Mutating a minibinder against Cmr5

The target was the bacterial CRISPR type III-B/RAMP module-associated protein Cmr5: MKNIDLACAECGNKLAEIEGLEASLVNETLAVLLEQGLYSMFLFLESRGSIRKDPAKKMGQNIFSFLKDQISDIGTEDNALNSIRKNFQNDPAKLFWGKDITEKALVYARYHIRAKVKDKKNELESP

The starting design was a 64-residue minibinder: SILTLPELFAKVNAEVDSGEFDPEAFERLYREVQEAARRTPASPEEQIQYMFLLEIARAPALVA

All structures and binding effects here are computed estimates that await testing at the bench.

Round 1 tried F52Y in the binder's third helix: by prediction, a far worse binder. F52 had nestled among target I84, R85, F88, Q89 and L95, whereas the mutant could not be placed reliably on Cmr5. The added hydroxyl may have been costly to bury in this largely nonpolar patch. The starting design remained the incumbent, the best design so far.

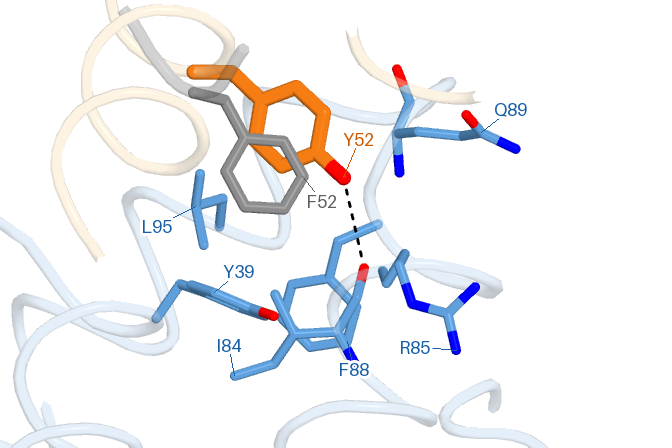
F52Y near target I84, R85, F88, Q89 and L95, with the old side chain gray, the new one orange and target residues blue. Throughout, dashed lines are the polar contacts of just the one model drawn; some don't hold up in repeat predictions, and the text doesn't count them.

Following E45D in helix 3, the binder was predicted to bind about as tightly as the incumbent. Both acids rested against target P92, so that contact tolerated a shorter side chain. Neutral mutations, like harmful ones, were not carried forward.

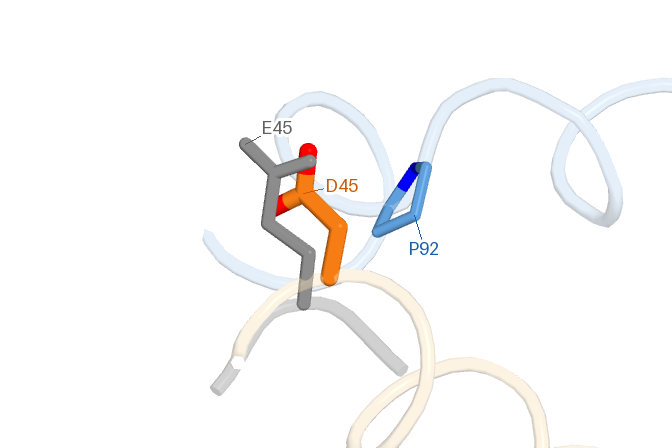
E45D beside target P92.

Under I2V in round 3, the predicted affinity hardly moved. Neither residue at this loop position touched Cmr5 consistently. Elsewhere, binder I48 gained contact with target L95, while binder V63 lost target S47.

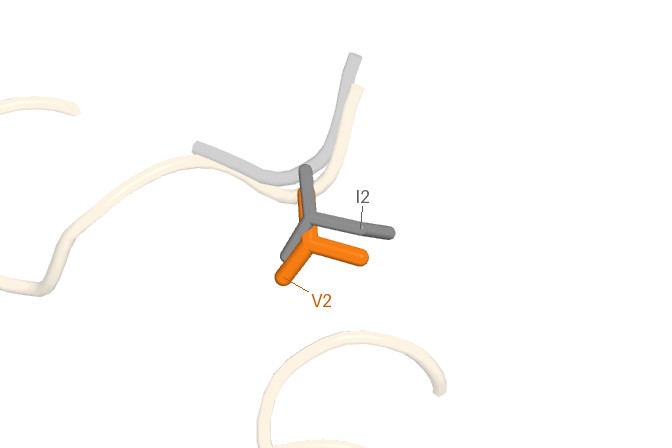
I2V, with no target residue near enough to draw.

Round 4 brought F21L, in a loop: probably a neutral change. Neither the aromatic ring nor the smaller leucine made lasting contact with the target.

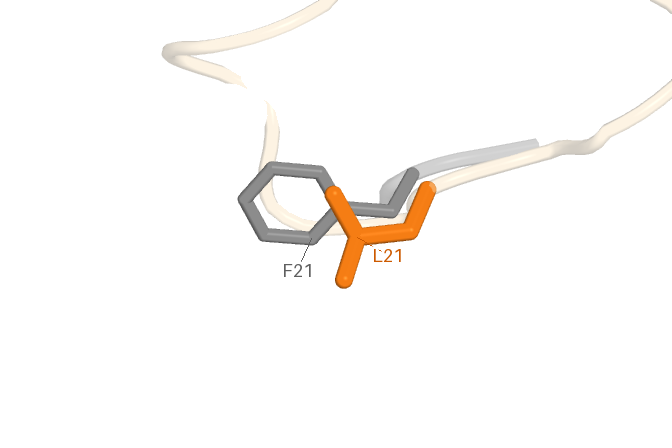
F21L, with no target residue near enough to draw.

Following V16A in helix 1, the design was predicted to bind more tightly, and it became the incumbent. Alanine still lay against target R85, and the contact changes came in helix 3. Binder A59, P60 and V63 picked up target S40, L43 and F44, respectively, while V63 left target S47. Trimming the branched valine may have let that helix settle more snugly.

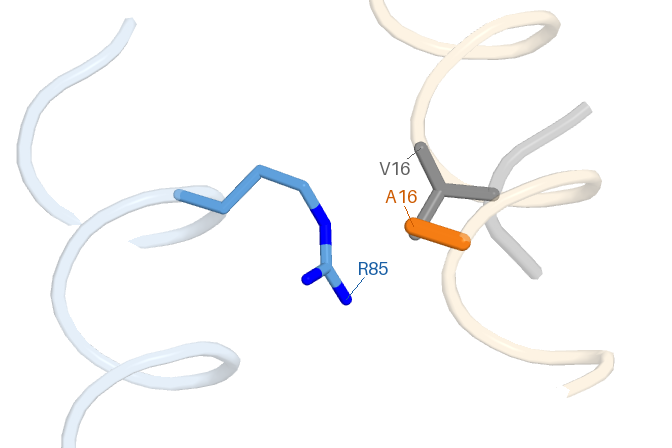
V16A beside target R85.

Under F9L in helix 1, the computed affinity fell. Leucine still touched target Q89, but binder N13 stopped packing against target R85, and binder E45 lost target P92. The broad, flat ring may have supported the surrounding interface in a way leucine could not.

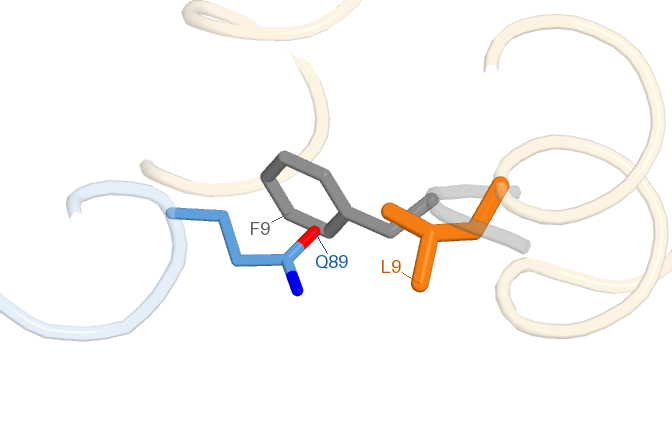
F9L beside target Q89.

Round 7 tried F9Y: a weaker binder, by prediction. Tyrosine kept the packing against target Q89 and added a hydrogen bond to its backbone, but binder N13 lost its own hydrogen bond to that residue. A new polar contact can come at a neighbor's expense, which may be why F9 fared better.

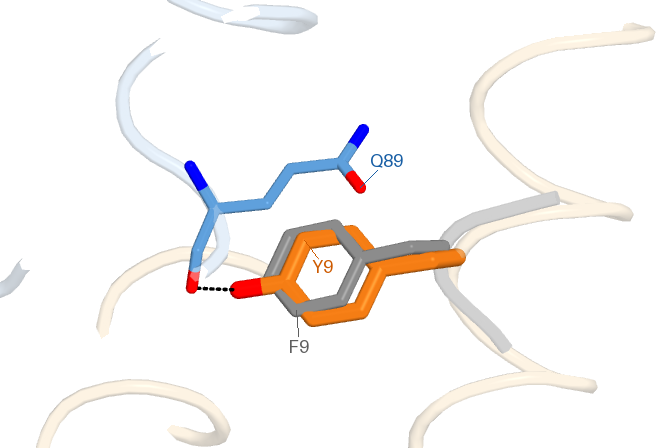
F9Y beside target Q89.

Following I56M in helix 3, the binder was expected to hold the target less tightly. Methionine reached target Y39 and R85 as isoleucine had, but binder N13 and F52 both lost their packing against R85. The flexible chain perhaps braced that arginine less well than the stiffer isoleucine.

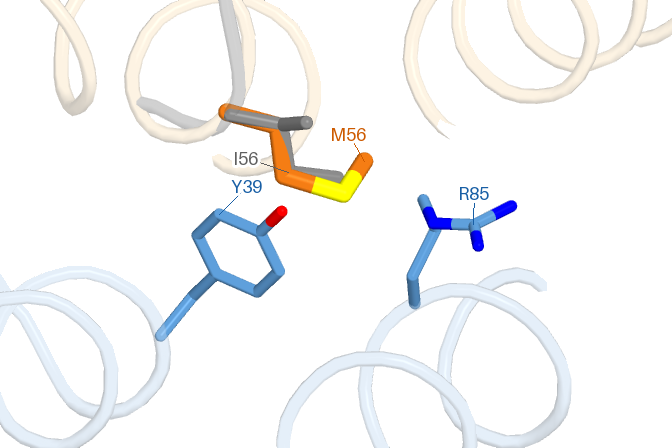
I56M beside target Y39 and R85.

Under A64Q, the predicted affinity stayed about level. The binder's last residue had only grazed target S47, and glutamine merely brushed target R48 instead. A chain end with so little contact probably had little to contribute.

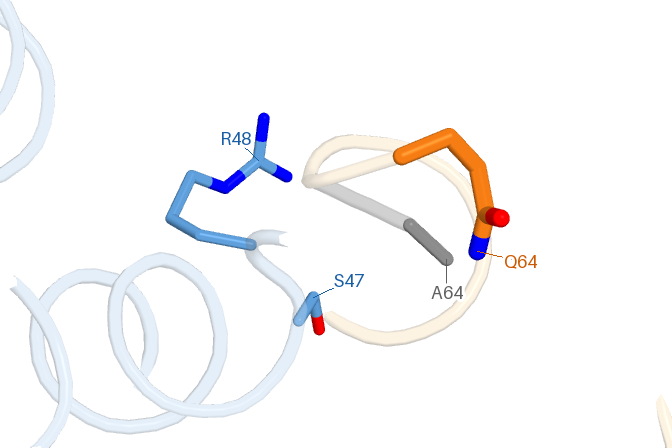
A64Q near target S47 and R48.

Round 10 tested A64S: likely another neutral change. Serine also traded a faint touch on target S47 for one on R48, so neither a short nor a long polar side chain found a firm partner.

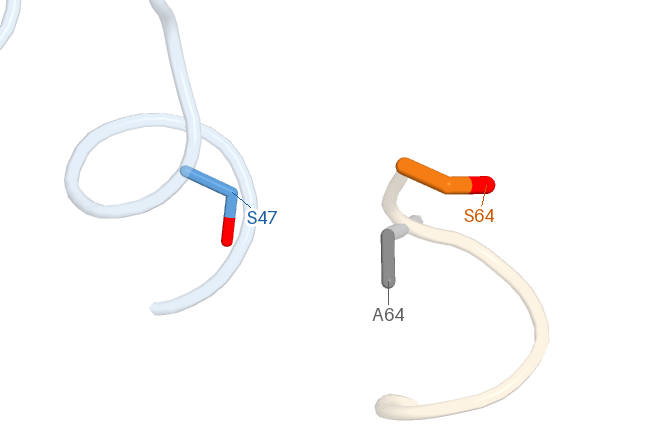
A64S near target S47.

Following A16S, modelled binding was about as tight as the incumbent's. Serine lay against target R85 just as alanine did. Together with V16A, this suggested that small size mattered more here than polarity. A16 stayed.

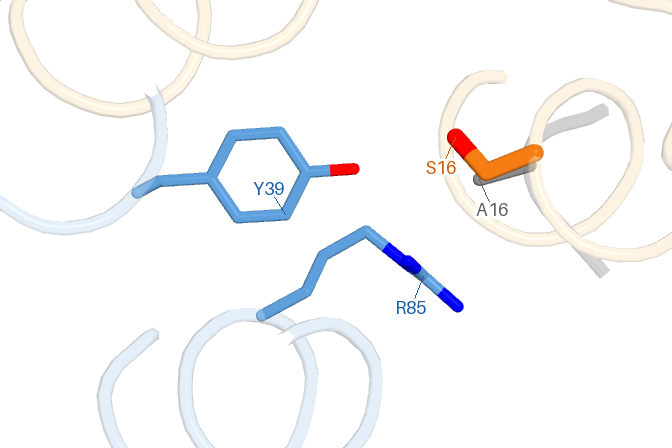
A16S near target Y39 and R85.

Under L62Q in helix 3, the computed affinity was essentially unchanged. Glutamine preserved the contact with target Q36, itself polar, so a hydrophobic partner seemed unnecessary. Binder E45 lost target P92 without an evident penalty.

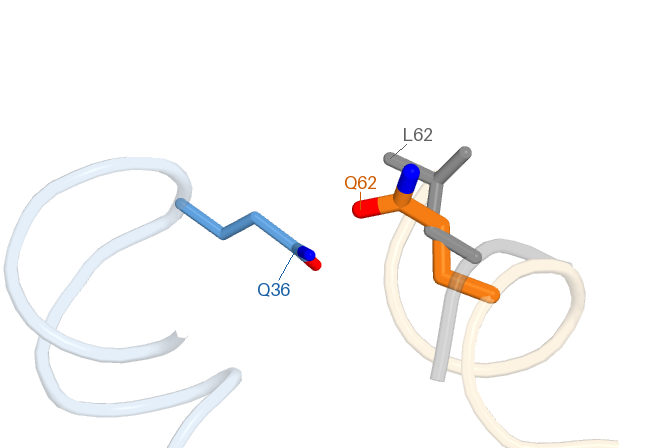
L62Q beside target Q36.

Round 13 introduced N13D in helix 1: probably neutral. Asparagine had hydrogen-bonded to target R85 and Q89. Aspartate kept the bond to Q89 and formed a salt bridge with R85, while binder Q49 gained a hydrogen bond to target N90. The new charge may have added little because binder D17 already paired with that arginine.

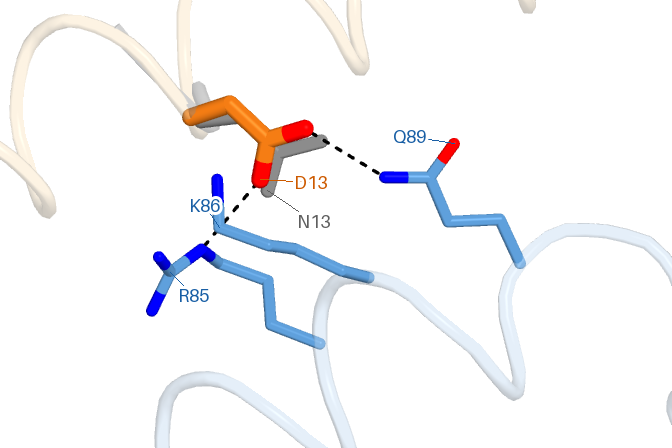
N13D near target R85, K86 and Q89.

Following I56L, the design was predicted to bind less tightly. Leucine still met target Y39 and R85, but packing was lost between binder N13 and target R85 and between binder P60 and target L43. A backbone hydrogen bond from binder V63 to target R48 also disappeared. Leucine matches isoleucine in size but branches farther from the backbone, which pointed to shape as the cause.

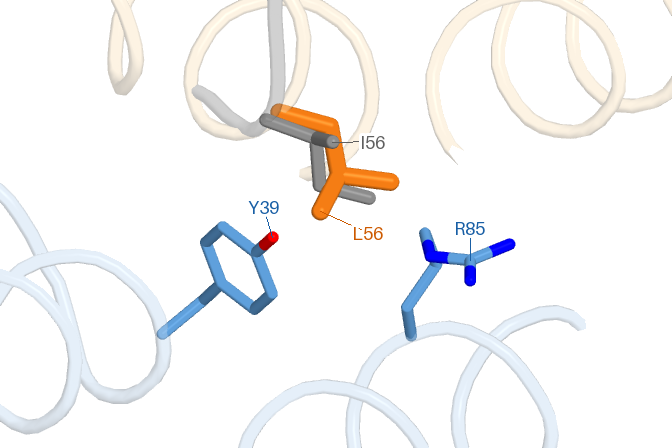
I56L beside target Y39 and R85.

Under E55D in helix 3, the predicted affinity held roughly steady. Both acids hydrogen-bonded to the backbone of target L38, Y39 and S40 and to the S40 side chain. Such a site suits a carboxylate, since the start of a helix exposes backbone NH groups. Binder R58 gained target Q36, while binder V63 gained target S47 but lost its bond to target R48.

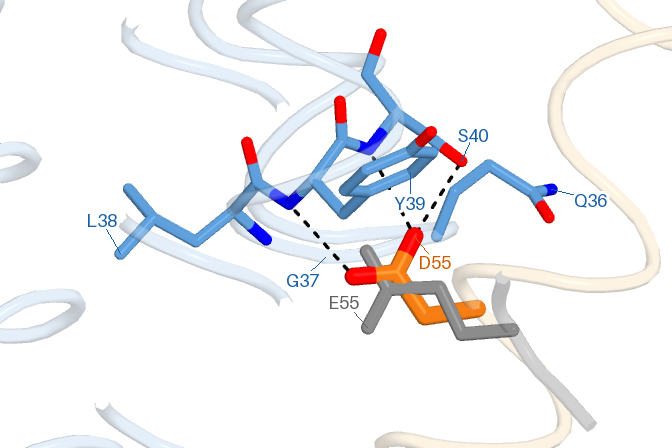
E55D beside target Q36, G37, L38, Y39 and S40.

Round 16 tried I56W: a worse binder, by prediction. Tryptophan reached target I84 and Q89 as well as Y39 and R85, and new contacts appeared elsewhere, including binder M51 with target F96. However, binder N13 and Q49 lost their hydrogen bonds to target Q89, and binder E45 left target P92. The bulky ring seemed to gain its contacts by disturbing the existing fit.

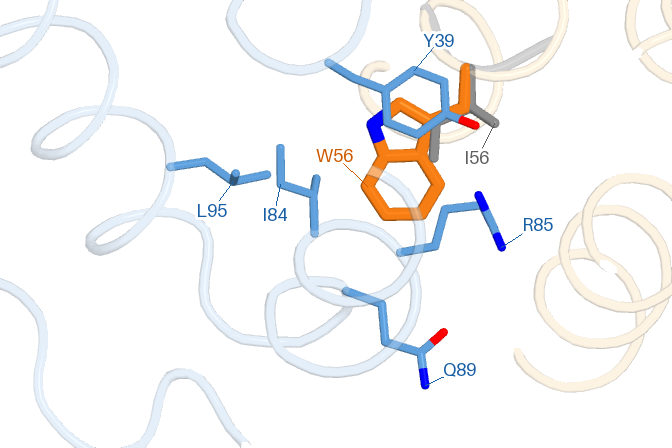
I56W among target Y39, I84, R85, Q89 and L95.

Following E45K, the binder was predicted to bind more tightly. Lysine kept the contact with target P92 and added a hydrogen bond to the backbone of target N90. Its amine can donate to a backbone carbonyl, which the carboxylates of glutamate and aspartate cannot, a plausible reason for the gain. This design, carrying A16 and K45, became the incumbent.

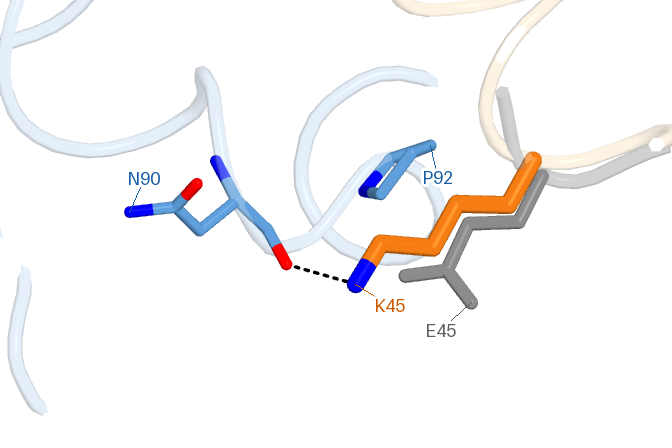
E45K beside target N90 and P92.

Under I48F in helix 3, the predicted affinity rose, and the mutation was kept. Isoleucine had touched target P92 and F96, whereas phenylalanine spread across Q89, D91, P92 and L95. Binder F21 also reached target L81, and binder Q49 bonded to target N90. In exchange, binder N13 and K45 lost their hydrogen bonds to target Q89 and N90, respectively, and binder D17 lost a salt bridge to target K86. Broader packing over the target loop apparently outweighed these polar losses.

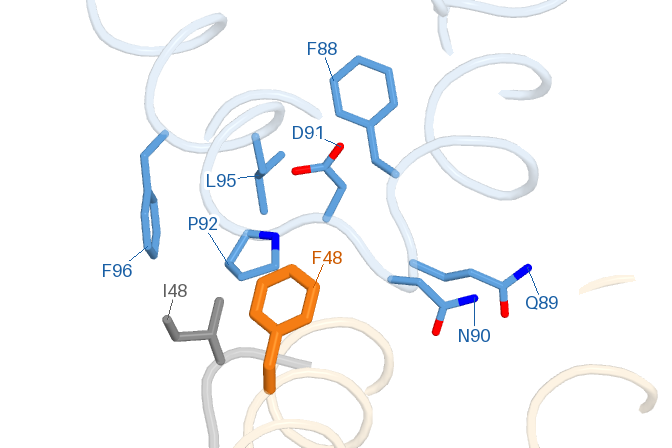
I48F among target Q89, D91, P92, L95 and F96.

The best design overall combined V16A, E45K and I48F. It had a confidently modelled interface and was predicted to bind far better than the start: SILTLPELFAKVNAEADSGEFDPEAFERLYREVQEAARRTPASPKEQFQYMFLLEIARAPALVA

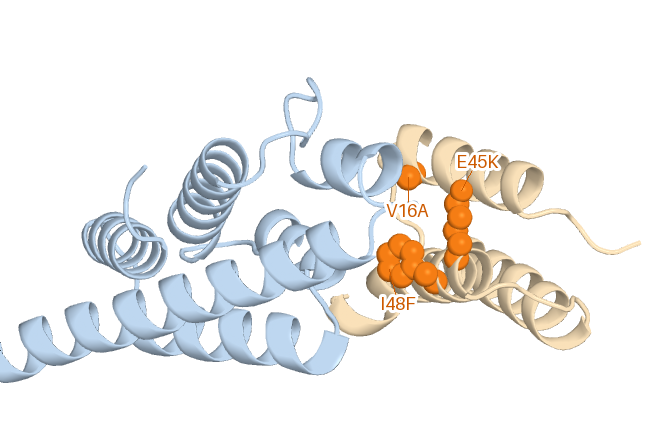
The final complex, with the target pale blue, the binder pale orange and the side chains that differ from the start as orange spheres.

Against Cmr5, the predictions favor a binder whose third helix presents well-fitted hydrophobic side chains: F48 over the target loop around P92, F52 against target I84, F88 and L95, and I56 against target Y39 and R85. Binder A59, P60 and V63 extend this surface toward target S40, L43 and F44. In helix 1, the predictions favor F9 against target Q89 and a small residue at position 16, with binder N13 and D17 as polar partners for target R85.

Lysine is favored over an acid at binder position 45, although its hydrogen bond did not persist, and either acid serves at 55. Neither position was among the final model's main contacts. Binder positions 2, 21, 62 and 64 tolerated the mutations tried, though F21 later joined the interface. The predictions argue against tyrosine at 9 or, above all, 52, against leucine at 9, and against methionine, leucine or tryptophan at 56, even where the replacement makes new contacts of its own.